Student: The target is the medium/long-chain acyl-CoA thioesterase YigI from Actinomycetota, possibly one domain of it, and the binder is an antibody Fv.

Target: MPGQAIDDLTAWLGLTWESAERVRLTIRPELINPAGLLAGPVAYAMVDYSMGSALWQQRSKGERIATIGISINYVQTARGGDVICESVVDRRNDRVAVLRSEVHHEDGRLLATAVGSFAIFPRERLRGFERGPAFPNA

Starting antibody, HC then LC: VH: EVQLLESGGGLVQPGGSLRLSCAVSGITYSIYYMNWVRQAPGKGLEWIGIIPSREGTQYATWAKGRFTISRDNSKNTVYLQMNSLRAEDTAVYYCARVRVYGRFFSYIDLWGQGTLVTVSS VL: DIQMTQSPSSVSASVGDRVTITCQSSPSRKSFEVSWYQQKPGKAPKLLIYEYDDLESGVPSRFSGSGSGTDFTLTISSLQPEDFATYYCGGGPNPLNPGTFGGGTKVEIK

Predicted structure:
């Protein structure tokens, strides 16, 4: 998949954005655990990145975000095909946002659900991290 | 003090190929997010593409398929491979460092001096 | 693709004048990241303004940015001789949109 990655991890995963709230990838052998199933960390990454982009789209000027925590429940397994994650910002204030996500297989099965929280803070707290290309994204 | 220096420009015939290099110096960390931007004589700036670290490039629609961005972090160098060149590709080509906040926005905070590519018979 | 429409294409002004340059993005955005760049003849561009109204270090305070949604403005409050240049707005790439620049505004001193 060409052209839509934001870093090496998302490029390697094959993660593409369909909207700020919705990401997709195709399962390939490198994403499979020893049991022959989509590895749980792949779904977690889809959740984290789509929650992040969903919140980012709603930001006010000078806001930055970072993941505080994500709780994910793996509901069903997958061996191949496309996987889609959708995330929603349920509520936010000036400091914290609460989000939820669902991960579905292209055939409609629910693979995982998640809830998460993100910190919201002024960009001035990132002054030490803003130099060069090796920025912390979380 | 970070410096970006483009090289590899010159005269090339239509249909030809050329590879530009961007040497990066003065950095204590590897360069991960680099752009290429071009400017035809007397014209405005035109974004070509971005490379985050090694992979995950994104291209302007017009550049996709003809232009390829790559990098060699062991040499602190970013490349622009240009194929099937046309007269309208005549331009000064800049490499540029991208500053990234969060996951989803960027701006250029440092530009190289540029290298001229002329596509002419 | 996001398009950035910049106006005017050129401005002729005197030292001390207030100069205003506009940039319009299509589509509209709640918090669009827009930057402004200055380019003098024969030189590479340099960053003036990031996040549409934040001044880059070392840039004179006579430069300011404003805007929201689709409409962004660069203002030079009192034009100086060294401000003769071409100015570009730019929208950086993100996972949904490629990077783009406005068409440029040439500021000429009368």
């Amino acid at each position: 998949m060409p052209g839509q990655a934001i870093d090496d991890l998302t490029a390697w995963l094959g993660l593409t954005w369909e909207s700020a709230e919705r990401v997709r990838l195709t399962i390939r052998p490198e994403l499979i655990n020893p049991a022959g199933l989509l590895a749980g960390p792949v779904a977690y990454a889809m959740v984290d990145y789509s929650m992040g982009s969903a919140l980012w789209q709603q930001r006010s000027k000078g806001e930055r975000i970072a993941t505080i925590g994500i709780s994910i429940n793996y509901v069903q397994t997958a061996r191949g095909g496309d996987v889609i994650c959708e995330s929603v910002v349920d509520r936010r204030n000036d400091r914290v946002a609460v989000l939820r996500s669902e991960v579905h297989h292209e055939d409609g099965r629910l693979l995982a659900t998640a809830v998460g929280s993100f910190a919201i803070f002024p960009r001035e707290r990132l002054r030490g991290f803003e130099r060069g290309p090796a920025f912390p994204n979380a | 003090e970070v410096q970006l220096l483009e090289s590899g420009g010159g005269l090339v015939q239509p249909g030809g190929s050329l590879r530009l290099s961007c040497a990066v110096s003065g950095i204590t960390y590897s360069i991960y997010y680099m752009n290429w931007v071009r400017q035809a004589p007397g014209k405005g700036l035109e974004w070509i593409g971005i490379i985050p670290s090694r992979e995950g490039t994104q291209y302007a629609t017009w550049a996709k398929g003809r232009f390829t961005i790559s990098r060699d972090n062991s040499k602190n160098t970013v490349y622009l491979q240009m194929n099937s060149l046309r007269a309208e590709d005549t331009a000064v080509y800049y490499c540029a460092r991208v500053r990234v906040y969060g996951r989803f926005f960027s701006y250029i905070d440092l530009w190289g001096q540029g290298t001229l590519v002329t596509v002419s018979s | 693709d996001i398009q950035m429409t910049q106006s005017p294409s050129s401005v002729s002004a005197s030292v001390g004048d207030r100069v205003t340059i506009t940039c319009q993005s299509s589509p509209s955005r709640k918090s669009f990241e827009v930057s402004w760049y200055q380019q003098k003849p024969g030189k590479a561009p340099k960053l003036l303004i990031y996040e549409y109204d934040d001044l880059e270090s070392g840039v004179p305070s006579r430069f300011s940015g404003s805007g929201s949604g689709t409409d962004f403005t660069l203002t030079i409050s009192s034009l100086q001789p060294e401000d003769f240049a071409t100015y570009y707005c730019g929208g950086g790439p993100n996972p949904l949109n490629p990077g783009t620049f406005g068409g440029g505004t040439k500021v000429e001193i009368k």

What does the target do, and where does the antibody sit?

Tutor: Enzymes of this family cut acyl-CoA into a fatty acid and free coenzyme A. The modelled site has three parts: an N-terminal loop running from P2 into D8, a patch around W17, D48, S53 and W56, and a basic stretch with R59, K61, R64 and R123. In the starting pose, HC CDR2 sits by I6, D7 and D8. HC CDR3 puts F104 against W56 and pairs R103 with D48. The LC brings acids, E33, E51, D53 and D54, to the basic stretch. Antibody numbering is sequential along each chain.

Student: Is any of this measured?

Tutor: No. A structure prediction model supplies both the poses and the judgments of binding, so whether any variant really binds is unknown.

Student: The first variant pairs HC F105Y, in CDR3, with LC D53M, in CDR2. How does it fare?

Tutor: It is predicted to destabilize the complex, so the parent stays as it was. In the parent, F105 rests on W56 and D53 forms a salt bridge with K61. Neither new side chain is placed with confidence. Methionine has no charge to offer K61, which may contribute, but the two effects can't be separated.

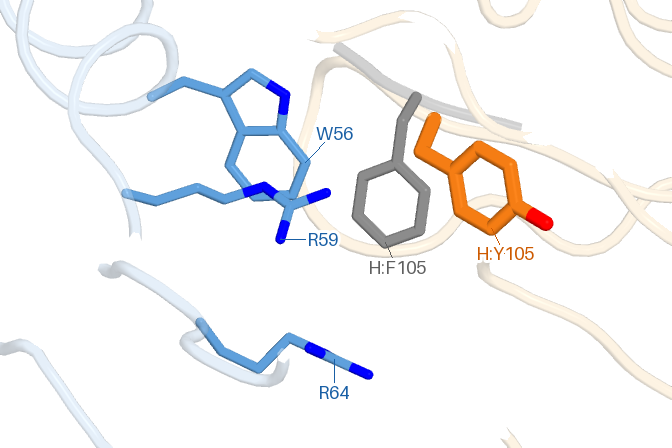
HC F105Y, with the old side chain gray, the new one orange and target residues W56, R59 and R64 blue. In every panel, a dashed line is a polar contact in that particular model; only those that persist from model to model count as bonds in the text.

Student: Next, HC S30I/Y101E, in CDR1 and CDR3?

Tutor: This one is computed to be neutral, and the parent is kept. S30 only grazes P133, and I30 finds no lasting partner. Y101 lies against R64 and E130; E101 stays on R64 and adds a salt bridge, but leaves E130. The new charge pair may simply replace what the tyrosine ring provided.

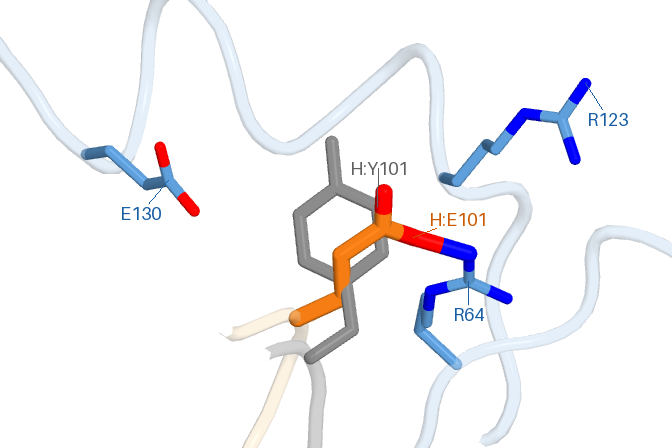
HC Y101E beside target residues R64, R123 and E130.

Student: And HC P52F/Y101I, in CDR2 and CDR3?

Tutor: It is predicted to stabilize the complex strongly, and both mutations enter the parent. P52 touches I6 and D7, while F52 reaches A5 as well. Around it, S53 and G56 gain backbone H-bonds to D8, and R54 now lies against D8. I101 merely grazes W56, R64 and E130. The likelier source of the gain is phenylalanine's larger nonpolar surface, though I101 was never tested alone.

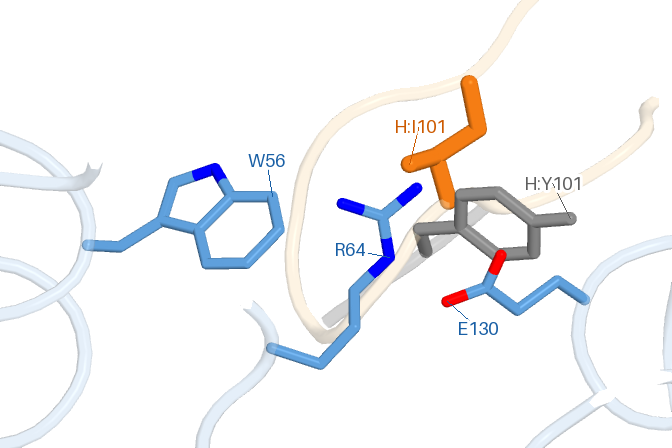
HC Y101I beside target residues W56, R64 and E130.

Student: On the LC, what about S31N/P95F, in CDR1 and CDR3?

Tutor: It is computed to be favorable, and the parent takes both. S31 has no steady contact, whereas the N31 side chain H-bonds to the backbone of Q57. P95 touches I6 and W17; F95 keeps W17 and trades I6 for A20 and S53. HC R103 loses its H-bond to T67, and LC L96 lets go of A20. A broad aromatic ring plausibly suits the surface by W17, but N31 may deserve some of the credit.

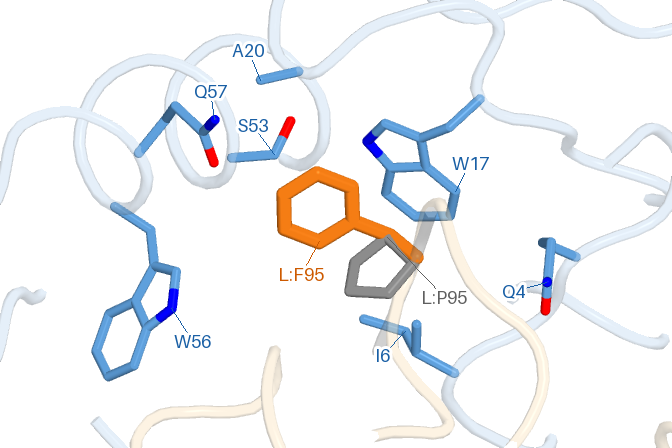
LC P95F beside target residues Q4, I6, W17, A20, S53, W56 and Q57.

Student: Then HC Y32L with LC R29Y, both in CDR1 loops?

Tutor: That pair is predicted to destabilize the complex, so the parent is unchanged. Y32 only brushes P133 and A134, and R29 only brushes Q57; their replacements hold nothing steadily. The pose also shifts: LC N94 gains contact with W56 and R103 regains T67, while L96 loses S19. These contacts don't explain the result.

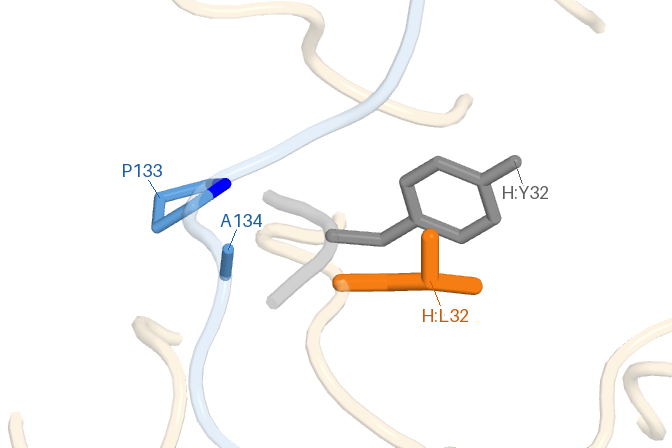
HC Y32L beside target residues P133 and A134.

Student: How about HC Q58R/F105L, in CDR2 and CDR3?

Tutor: It is computed to be favorable, and both mutations are carried forward. Q58 H-bonds to Q4; the R58 side chain instead H-bonds to the backbone of G3 and A5, still resting on Q4. F105 had drifted to a glancing touch on W56, and L105 sits firmly against it. LC E33 also regains an H-bond to W56. Arginine's long, multi-donor side chain may explain part of the gain, but L105 is not ruled out.

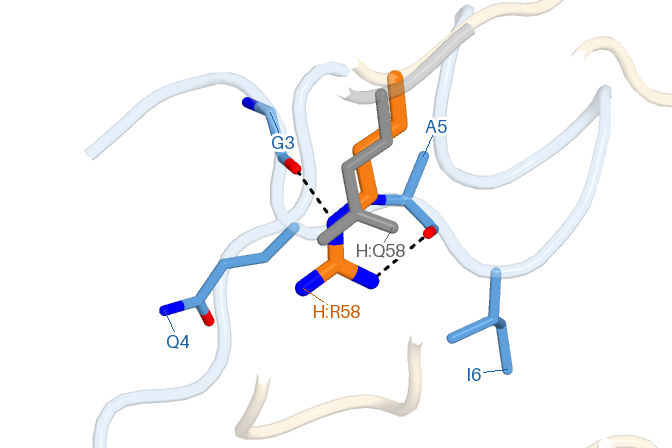
HC Q58R beside target residues G3, Q4, A5 and I6.

Student: What does HC G102D do with LC Y52D, in HC CDR3 and LC CDR2?

Tutor: Very little: the variant is predicted to leave stability about level, and the parent stays. G102 grazes W56, and D102 rests on it. Y52 lies against K61, while D52 forms a salt bridge with it. LC F32 loses R59, S60 and K61, yet E33 gains a salt bridge with R59. The added charge pairs may offset the lost packing.

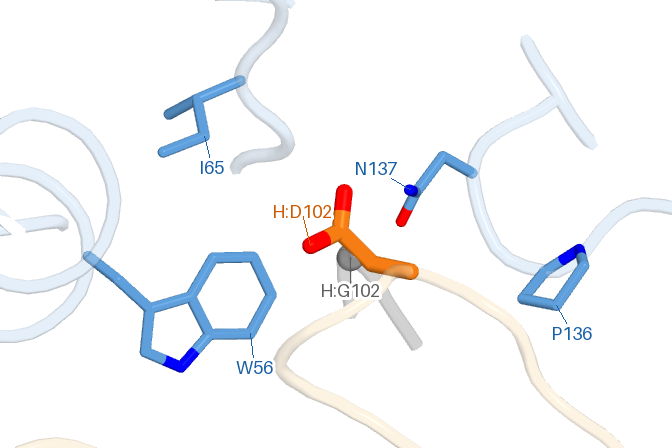
HC G102D beside target residues W56, I65, P136 and N137.

Student: And HC S53G/R99L, in CDR2 and CDR3?

Tutor: It is computed to be strongly unfavorable, so neither mutation is kept. S53 makes two H-bonds to D8, one through its backbone; G53 keeps only the backbone one. R54 leaves D8, and R58 loses the A5 backbone. R99 touches nothing steadily, whereas L99 lands on R131. Glycine has no side chain to H-bond with, which may matter here, but R99L could share the blame.

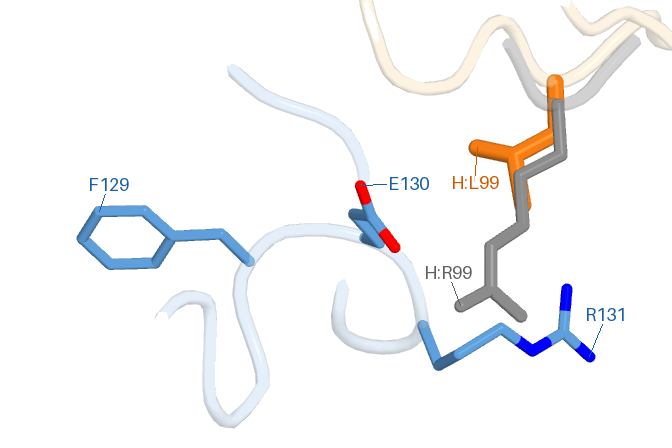
HC R99L beside target residues F129, E130 and R131.

Student: Next come two neighbors in HC CDR3, R103I/F104L.

Tutor: They are predicted to destabilize the complex, and the parent stands. R103 has a salt bridge with D48, while I103 only skims I6. F104 covers I6, G52, S53 and W56; L104 keeps W56 alone. Isoleucine cannot pair with an acid, a likely part of the cost, though the smaller L104 may add to it.

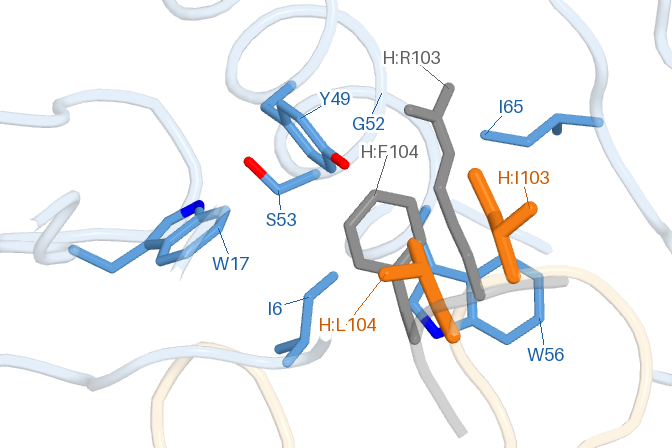
HC F104L and R103I beside target residues I6, W17, Y49, G52, S53, W56 and I65.

Student: HC R58D with LC Y52D, both in CDR2 loops?

Tutor: This variant is computed to be unfavorable, and R58 and Y52 remain. D58 still H-bonds to the backbone of A5 but loses that of G3. D52 adds a salt bridge with K61, and F32 again loses its contacts. Since Y52D also appeared in the neutral pair with G102D, suspicion falls on R58D, whose shorter side chain may reach less of the loop. That is a hint, not proof.

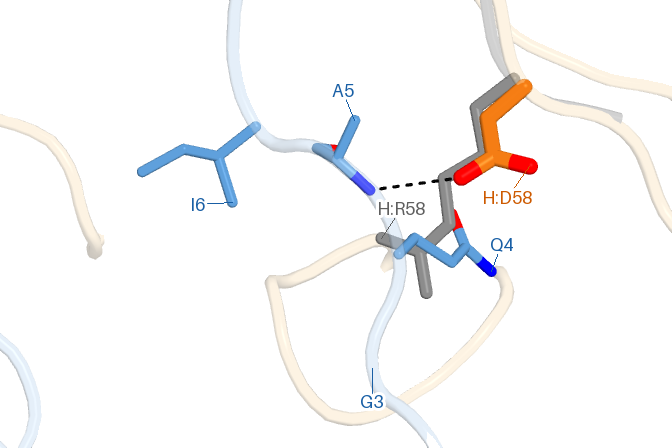
HC R58D beside target residues G3, Q4, A5 and I6.

Student: What about LC K30E/E51L, in CDR1 and CDR2?

Tutor: It is predicted to destabilize the complex, so the parent holds. K30 only grazes Q57, and E30 has no steady contact. E51 has salt bridges with R59, R64 and R123 plus a backbone H-bond to K61; L51 just grazes R123. An uncharged leucine can't pair with those arginines, which probably accounts for much of the loss.

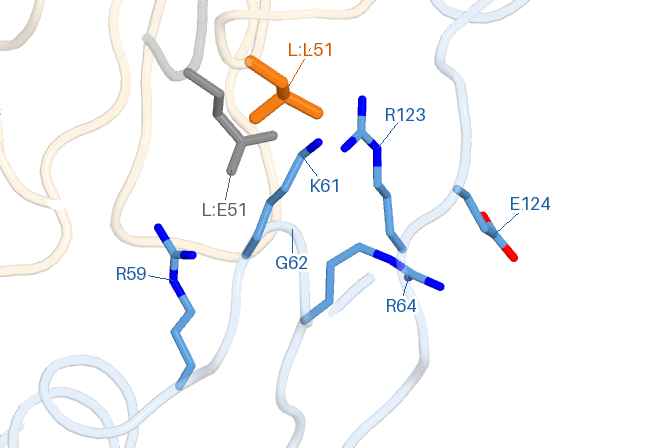
LC E51L beside target residues R59, K61, G62, R64, R123 and E124.

Student: LC D54L/F95I, in CDR2 and CDR3?

Tutor: The pair is computed to be unfavorable, and the parent is retained. D54 has salt bridges with K61 and R123; L54 only lies against R123. F95 covers W17, A20, S53 and W56, while I95 gives up W56 for I6. Losing the aromatic ring may hurt, but the data can't divide the cost.

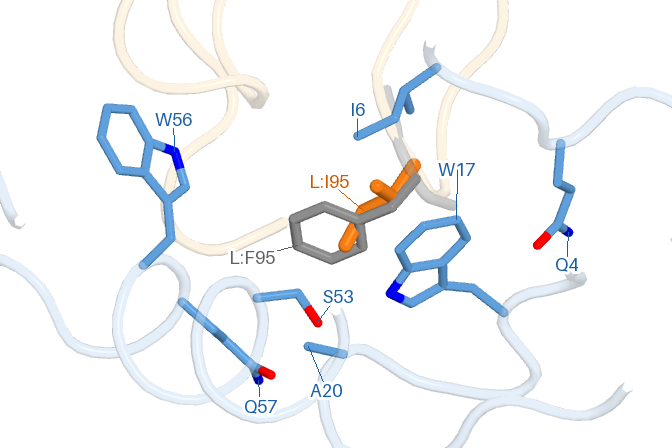
LC F95I beside target residues Q4, I6, W17, A20, S53, W56 and Q57.

Student: And HC R54G with LC D54N, both in CDR2 loops?

Tutor: The effect is predicted to be negligible, and the parent stays. G54 keeps the backbone H-bond to D8 but loses the side-chain contact. N54 gives up both salt bridges and grazes R123, which D53 now pairs with. The neighboring acids may cover for a neutral residue at 54.

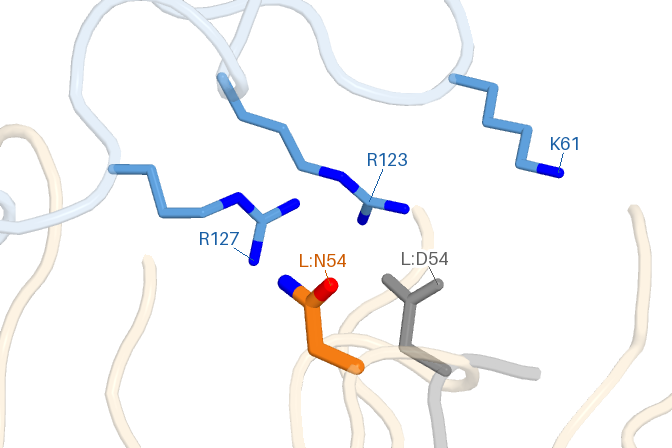
LC D54N beside target residues K61, R123 and R127.

Student: Last, HC L105F with LC F32Y, in HC CDR3 and LC CDR1?

Tutor: No real change is computed, so the parent is kept. L105 sits on W56, while F105 only grazes it. F32 covers R59, S60 and K61, and Y32 holds none of them steadily. The salt bridge to R59 passes from E51 to E33, which may help balance the losses.

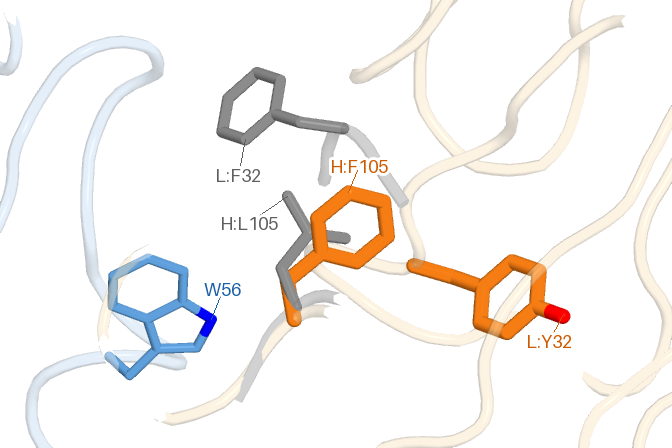
HC L105F and LC F32Y beside target residue W56, with the old binder laid onto the new pose.

Student: So which design finishes as the overall best?

Tutor: The parent carrying HC P52F/Q58R/Y101I/F105L and LC S31N/P95F. It is predicted to be far more stable in complex than the start, with a confidently modelled interface.

Final antibody, HC then LC: VH: EVQLLESGGGLVQPGGSLRLSCAVSGITYSIYYMNWVRQAPGKGLEWIGIIFSREGTRYATWAKGRFTISRDNSKNTVYLQMNSLRAEDTAVYYCARVRVIGRFLSYIDLWGQGTLVTVSS VL: DIQMTQSPSSVSASVGDRVTITCQSSPSRKNFEVSWYQQKPGKAPKLLIYEYDDLESGVPSRFSGSGSGTDFTLTISSLQPEDFATYYCGGGPNFLNPGTFGGGTKVEIK

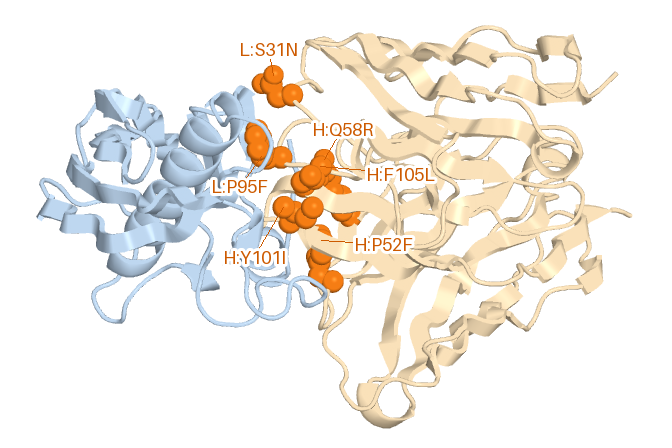
The whole final complex, with the target pale blue, the binder pale orange and the side chains that differ from the start as orange spheres.

Student: What does this target want from a binder?

Tutor: The predictions favor an HC CDR2 that grips the N-terminal loop: a large nonpolar F52 by A5, I6 and D7, S53 at D8, and a long, basic R58 reaching the backbone of G3 and A5. In HC CDR3, they favor a positive R103 for D48 and an aromatic F104 over W56. Position 105 tolerates F or L, while 101 seems flexible.

On the LC, they favor an acid at E51 for the arginines and an aromatic F95 near W17 and W56, with a polar N31 at Q57 as a possible help. Position 54 appears to tolerate a neutral polar residue, and Y52 may be replaceable by an acid. Avoid stripping the charge from R103 or E51, trimming S53 to glycine, or putting an acid at HC 58. Most of these mutations were tested in pairs, so each lesson remains an inference until tested singly.